Researcher: A phenylalanine in a loop of the target meets several binder side chains at once. The target is a nuclear transport factor 2 family protein from Streptomycetaceae, and the binder is an 80-residue helical minibinder.

Target: MPNPLTSKLSRSMFPSMSSDLSTTDSFLDAWASAELAGDAAALEPLLHERFRAVGPFGFLLDREQWLKRFADGLAYSAFSFSADEEAREVGGVTFVIGTQQQQGTYQGHRTDGAFRVSLALTGGPQWRLVGIHLSLRTPPTSPERQP

Starting binder: DPAIEELFRELKERMGDVWDDYIDRIFSALFRLIARARRRGDKRRVRRIVERFLDGYGAYFAFNPETFRFLIRKLYELAE

Folding the sequences together gives this model.
């Protein structure tokens, strides 16, 4: 009988984590769907006004640059995210760490890969992404040698 | 190779403060591979090296899409 989201009475009574995880899951689904669709208008309300991103090459992007990625030639044909651990809440911020897998192109070149991703969410239950940091889990397709 | 030296310099200028020792080593390794293939006249090898690099690093230039367009153009010019 327990619902995965609200199993047991103790989870129902104190399950801000369970409710937040369910709300967090809904946020992550909307975020991944917006990325896959290349839909900046769908993504915009999911980003905090002070949003910053760190890409896997170490470049820092602000909110406007992040939203412009699709107009600048980013197109995913596959995009998925799965949490690698339970979400952690500290001081009103929820941290989600997981694996992003993607297939796509940027300006005519493939950007396939798997990334460890850290997401910082705030403002629950109306969650907004305030930060994203990507790190390579597997190397992208690259020159035969790496320094 | 003057073409490679010019490209290396221009790329560092375009990337500005983002350019560090790690990025320097990546591009130095890339350009060493390209220079070797170019000295042998192996245009297909140059093109393969360029394509593999661009596919590996492309989306990471989203902070400066114009720099990536520049890099694409210049790298393929090294193959022909």
């Amino acid at each position: 009988m327990p619902n995965p989201l609200t199993s047991k009475l103790s989870r129902s009574m104190f399950p801000s984590m369970s409710s937040d995880l369910s709300t967090t899951d809904s946020f992550l689904d909307a975020w991944a769907s917006a990325e896959l669709a290349g839909d900046a208008a769908a993504l915009e309300p999911l980003l905090h006004e002070r949003f910053r991103a760190v890409g896997p090459f170490g470049f820092l992007l602000d909110r406007e640059q992040w939203l412009k990625r699709f107009a600048d030639g980013l197109a995913y044909s596959a995009f998925s995210f799965s949490a690698d651990e339970e979400a952690r809440e500290v001081g009103g911020v929820t941290f989600v760490i997981g694996t992003q897998q993607q297939q796509g192109t940027y300006q005519g070149h493939r950007t396939d890969g798997a990334f460890r991703v850290s997401l910082a969410l705030t403002g629950g239950p109306q969650w907004r992404l305030v930060g994203i940091h990507l790190s390579l889990r597997t190397p992208p397709t690259s020159p035969e040698r790496q320094p | 190779d003057p073409a490679i030296e010019e490209l290396f310099r221009e790329l560092k200028e375009r990337m500005g403060d983002v350019w560090d020792d790690y990025i320097d080593r990546i591009f130095s390794a890339l350009f060493r591979l390209i220079a070797r293939a170019r000295r042998r006249g192996d245009k297909r090898r140059v093109r393969r090296i360029v394509e593999r690099f661009l596919d590996g690093y492309g989306a990471y230039f989203a902070f400066n899409p114009e720099t990536f367009r520049f890099l694409i153009r210049k790298l393929y010019e090294l193959a022909e």

Modeller: That phenylalanine is the target's F57. Every structure and outcome here is computed, with nothing measured. Each design is compared with the template, the best design so far.

Researcher: What does E51K/F63Y do, in binder helix 3?

Modeller: E51 has no steady contact, and F63 rests on target F59 and L61. The modelled interface improves, making this the template. K51 grazes target H109, while Y63 lies against G55, P56 and W66. The ring's new seat may help, but the swaps share the credit.

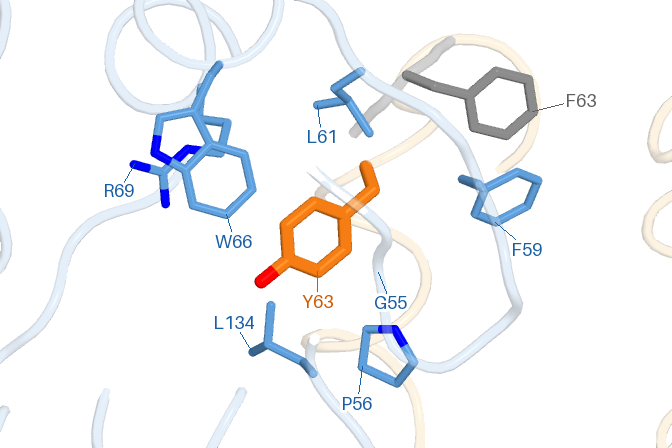
F63Y near target P56, F59 and W66, with the old side chain gray, the new one orange and target residues blue. In every panel, a dashed line is a polar contact in that particular model; the text goes by what most predictions agree on, which may be fewer bonds.

Researcher: And P65L, in helix 4?

Modeller: The proline touches target D72 and Y106. The modelled interface improves greatly, and L65 is carried forward. Leucine keeps those neighbors and reaches the target's R69, probably covering more nonpolar surface.

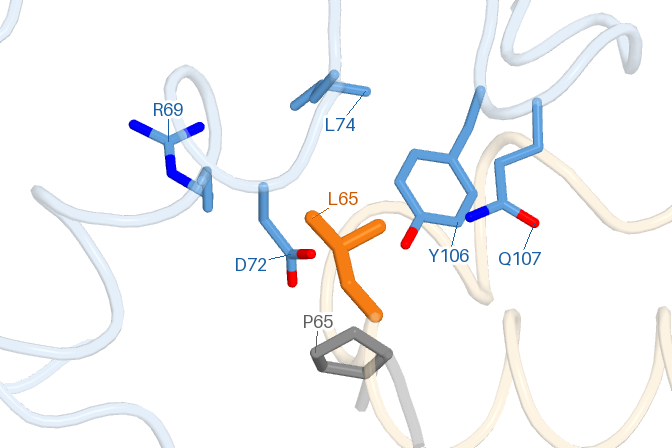
P65L with target R69, D72 and Y106.

Researcher: What about Y63F?

Modeller: In the template, Y63 sits against target P56, W66, F115 and L134 and hydrogen-bonds to target Y76, Q100 and Q102. The modelled interface holds level, so Y63 stays. Phenylalanine loses the bonds but keeps the packing and adds target G55 and F59, suggesting that the ring matters more than the hydroxyl.

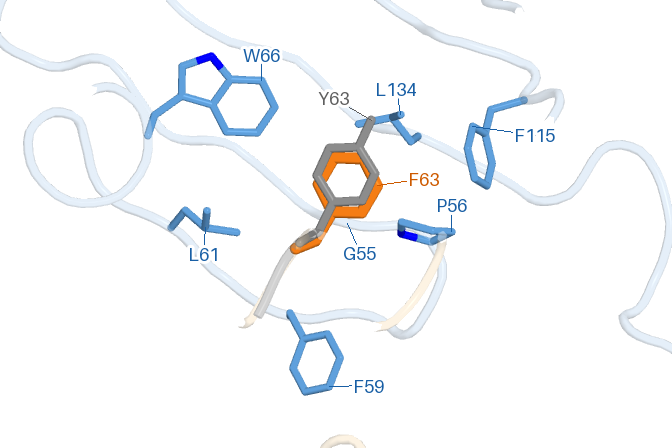
Y63F among target P56, W66, F115 and L134.

Researcher: How does F61S fare?

Modeller: F61, in helix 3, lies against target F57 and F59. The modelled interface deteriorates sharply. No reliable binding pose emerges, presumably because a small polar serine cannot cover those rings.

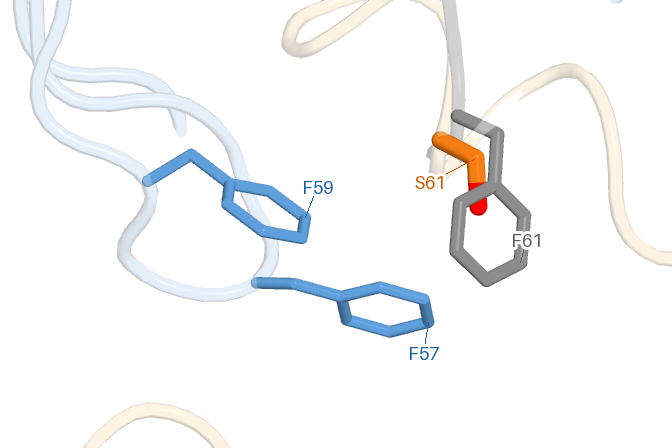
F61S beside target F57 and F59.

Researcher: And Y63R?

Modeller: This replaces the tyrosine nestled by target W66 and F115. The result is a large deterioration of the modelled interface. The binder has no convincing placement; a flexible, charged chain probably suits this pocket poorly, whereas either aromatic ring fits.

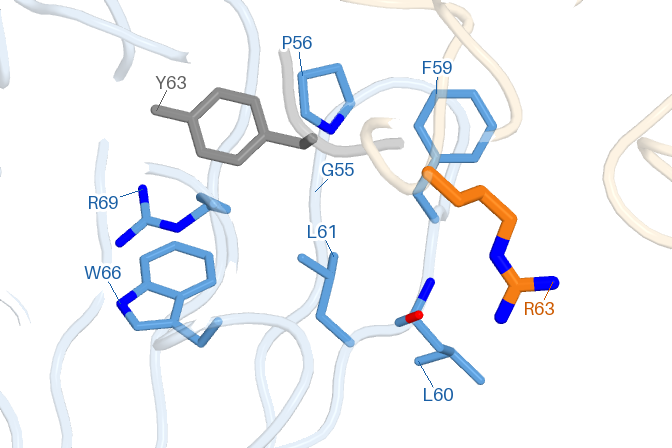
Y63R laid onto the earlier design's pose, near target P56, F59 and W66.

Researcher: What happens with F68Y/R69Q, in helix 4?

Modeller: F68 touches target Y106 and H109, and the binder's R69 forms a salt bridge with target D72 and a hydrogen bond with Y106. The modelled interface deteriorates badly. Y68 keeps only Y106, and Q69 merely brushes Y106 and Q107. Losing the charge pair could explain it, as could the altered ring packing.

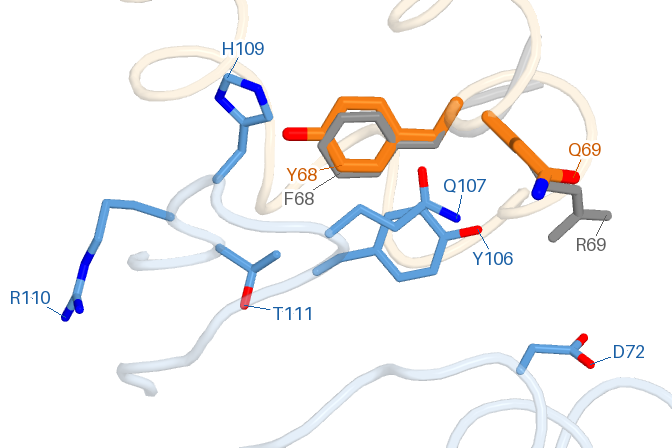
F68Y/R69Q with target D72, Y106, Q107 and H109.

Researcher: And A62G/L65A?

Modeller: A62, in helix 3, touches target T111, while L65 spans target R69, D72 and Y106. Again the modelled interface deteriorates steeply. G62 only skims Y106, A65 retains just D72, and the binder's R69 loses its hydrogen bond to Y106. Both swaps remove packing surface, and glycine can loosen a helix, so either may be responsible.

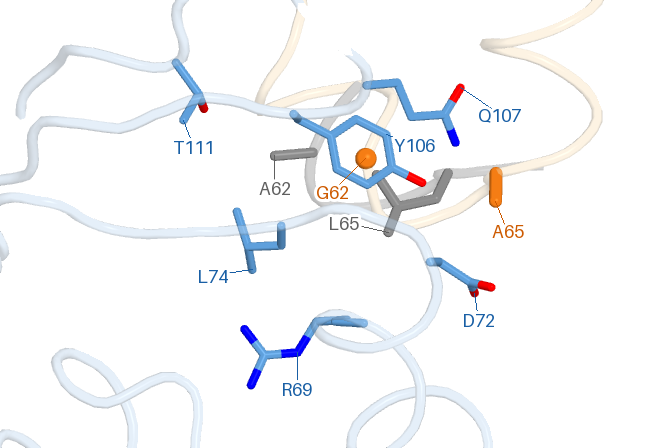
A62G/L65A near target R69, D72, Y106 and T111.

Researcher: What does L54Q do?

Modeller: L54, in helix 3, leans on target H109. With glutamine, the modelled interface deteriorates severely. The pose becomes uncertain, suggesting that the histidine ring needs a nonpolar neighbor here.

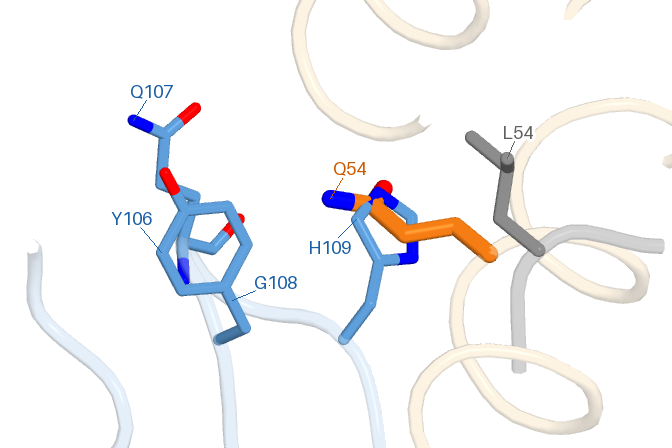
L54Q laid onto the earlier design's pose, beside target Y106 and H109.

Researcher: How about I23V/F61H?

Modeller: I23, in helix 2, touches target F57, and F61 touches both F57 and F59. The modelled interface deteriorates heavily, leaving no dependable pose. Valine is shorter and histidine more polar, so both may weaken the hydrophobic cover. The serine result casts suspicion on position 61 without clearing I23V.

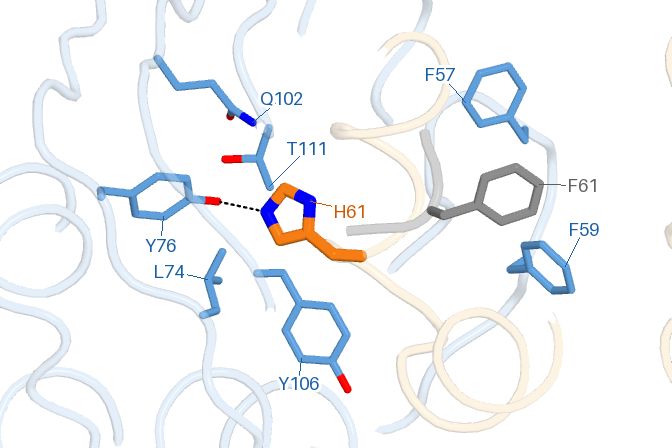
F61H, from I23V/F61H, with target F57 and F59.

Researcher: And A59L, in helix 3?

Modeller: The alanine sits against target T111 and F115. A large deterioration of the modelled interface follows. Leucine meets target L74, Y106 and T111, but the binder shifts, and its Y57 and Y60 lose target P140 and L136, respectively. The space seems too tight for leucine in the template's pose.

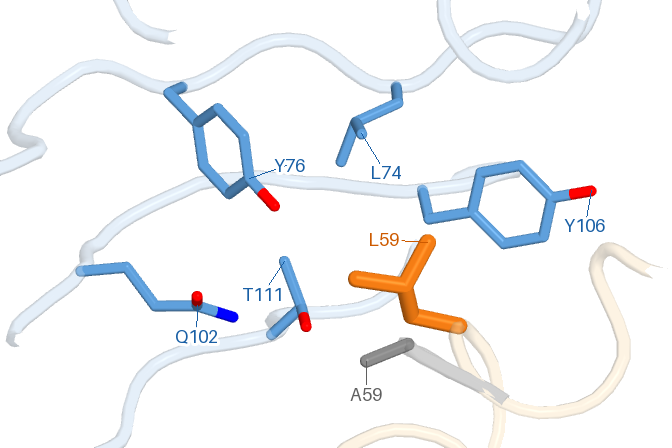
A59L near target L74, Y106 and T111, with the old binder laid onto the new pose.

Researcher: What about its neighbor, with Y60V?

Modeller: Y60 reaches target P56, F57, L136 and P140. The modelled interface improves, and this becomes the template. Valine keeps only P56 and F57, so the contacts don't explain the gain. Perhaps the bulky ring is slightly crowded there.

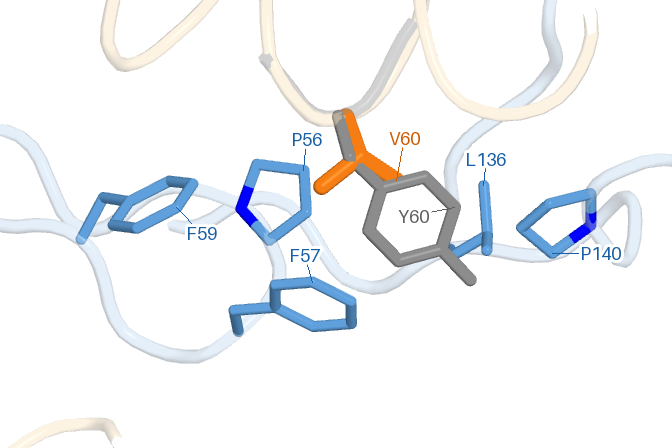
Y60V with target P56, F57, L136 and P140.

Researcher: And L33M/D55E?

Modeller: L33, in helix 2, touches target E144. D55, in helix 3, hydrogen-bonds to target H109 and the backbone of R110. The modelled interface is essentially unchanged, so neither swap is kept. M33 has no stable contact, while E55 keeps the backbone bond and rests against H109 without bonding to it. A new bond from binder K51 to the backbone of target G108 may offset the losses.

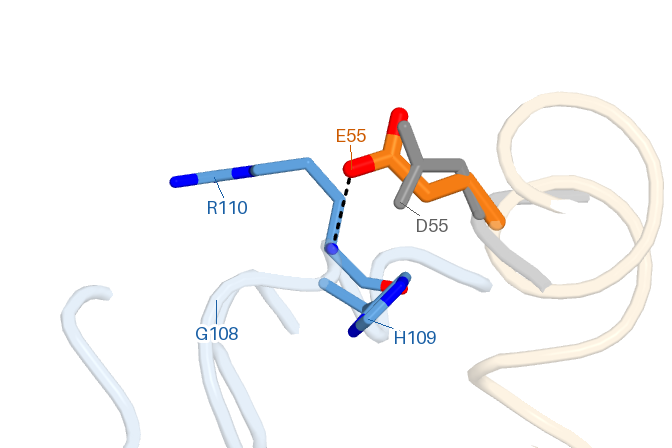
D55E beside target G108, H109 and R110.

Researcher: What does V18I do?

Modeller: V18, in the loop after helix 1, touches target G58 and F59. The modelled interface stays about the same, and valine remains. Isoleucine trades G58 for F57, apparently an even exchange of hydrophobic contact.

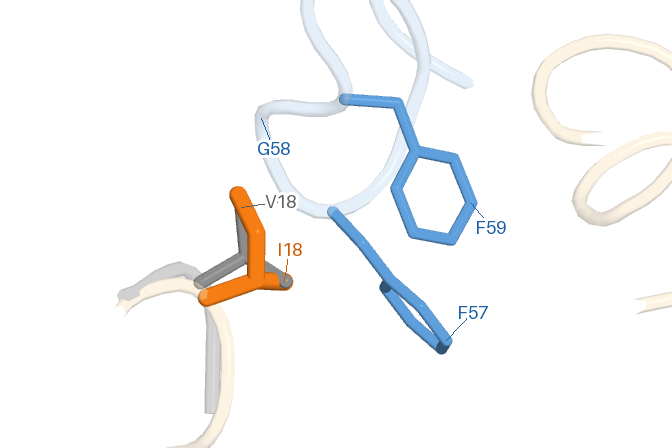
V18I with target F57, G58 and F59.

Researcher: How does L65D/F68Y fare?

Modeller: L65 covers target R69, D72 and Y106, and F68 meets Y106 and H109. The modelled interface deteriorates drastically, with no trustworthy pose. Aspartate would replace a greasy side chain with a negative charge beside D72. However, F68Y also appears in an earlier pair that fares badly, so the blame remains open.

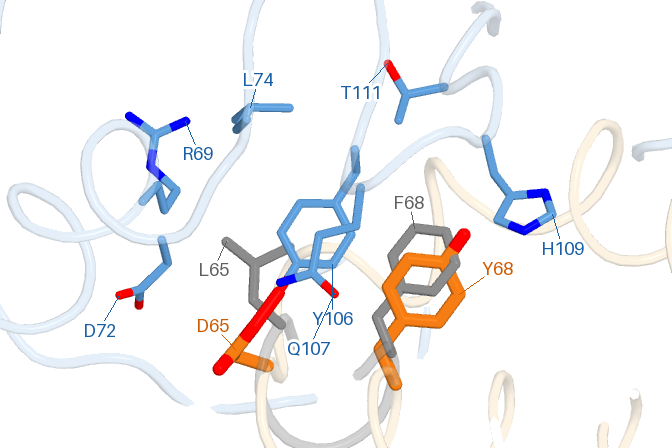
L65D/F68Y near target R69, D72, Y106 and H109.

Researcher: And V60I/I72Q?

Modeller: V60 touches target P56 and F57, while I72, in helix 4, lies across target Y106, Q107 and H109. Here the modelled interface deteriorates greatly, and the binder finds no settled position. Position 60 accommodates even tyrosine, so the polar glutamine is the likelier cause, though isoleucine's shape could also matter.

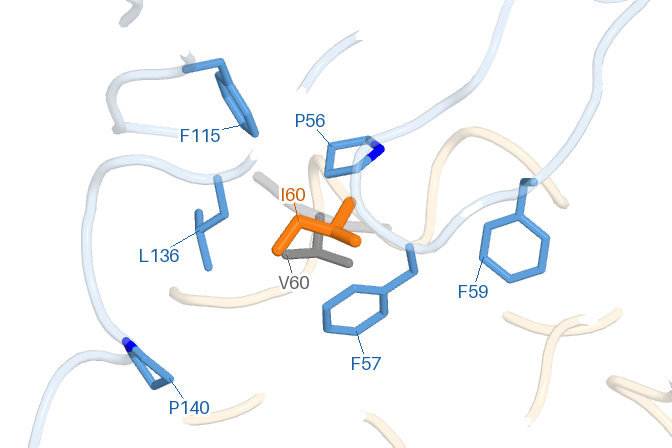
V60I, from V60I/I72Q, with target P56 and F57.

Researcher: What about K51R?

Modeller: K51 only grazes target H109. There is no real change in the modelled interface, and lysine stays. Arginine makes equally faint contact, as might be expected of a similar charge at the rim.

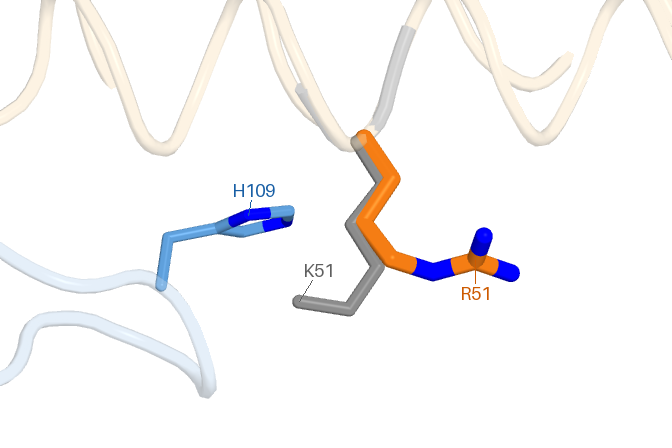
K51R beside target H109.

Researcher: And F53I/Y63F?

Modeller: F53, in helix 3, rests on target P143, and Y63 fills the pocket by target W66, bonding to Y76, Q100 and Q102. The modelled interface deteriorates strongly. I53 hardly reaches P143, F63 packs without those bonds, and binder Y22 and I26 lose target F57. Since Y63F alone is neutral on an earlier template, F53I is the main suspect.

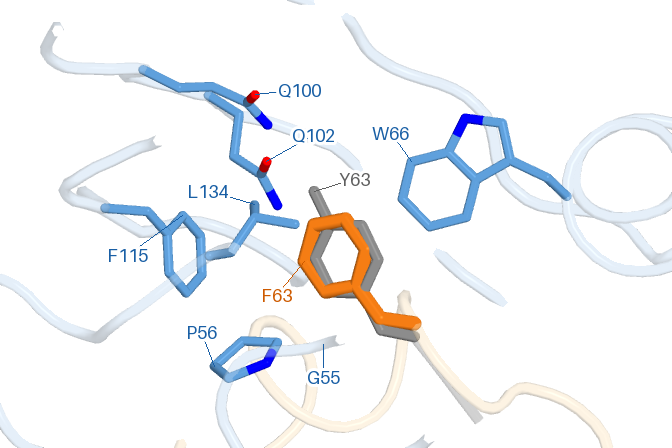
Y63F, from F53I/Y63F, among target W66, Q100, Q102 and F115.

Researcher: What does F68Q do?

Modeller: F68 lies against target Y106 and H109. This swap makes the modelled interface deteriorate sharply. No credible pose remains, probably because an amide cannot replace the phenyl ring's broad nonpolar face.

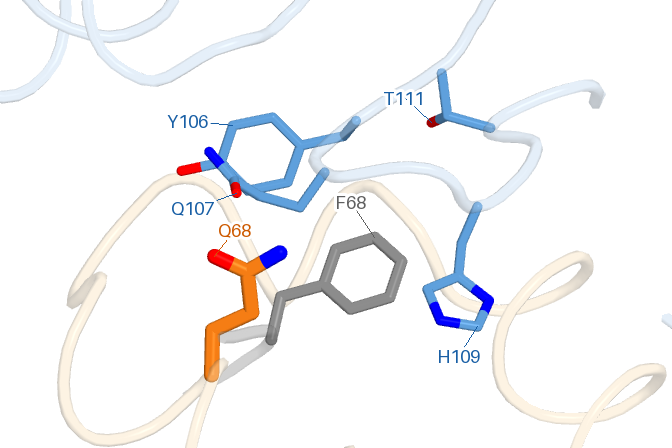
F68Q near target Y106, Q107 and H109.

Researcher: Which design comes out best overall?

Modeller: The one carrying E51K/Y60V/F63Y/P65L. Its modelled interface is greatly improved over the start and is predicted with confidence.

Final binder: DPAIEELFRELKERMGDVWDDYIDRIFSALFRLIARARRRGDKRRVRRIVKRFLDGYGAVFAYNLETFRFLIRKLYELAE

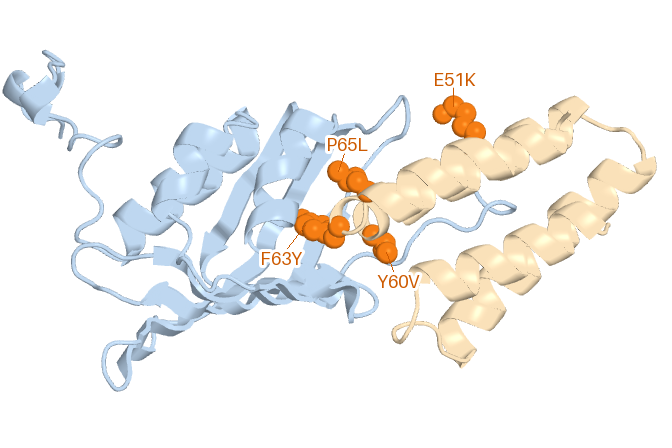
The final complex, with the target pale blue, the binder pale orange and side chains that differ from the start as orange spheres.

Researcher: So what does this target want from a binder?

Modeller: The predictions favor hydrophobic cover for target F57 and F59, centered on binder F61, and an aromatic ring, tyrosine or phenylalanine, at binder position 63 in the pocket by target W66 and F115. They favor alanine over leucine at 59 and valine over tyrosine at 60.

Around target Y106 and H109, they favor the binder's nonpolar L54, L65 and F68. Paired swaps give less certain support for keeping binder I72, F53 against target P143, and R69 opposite target D72. Binder positions 18, 33, 51 and 55 appear to tolerate conservative changes. By these predictions, the things to avoid are polar replacements at 54, 61 and 68, arginine at 63, and extra bulk at 59.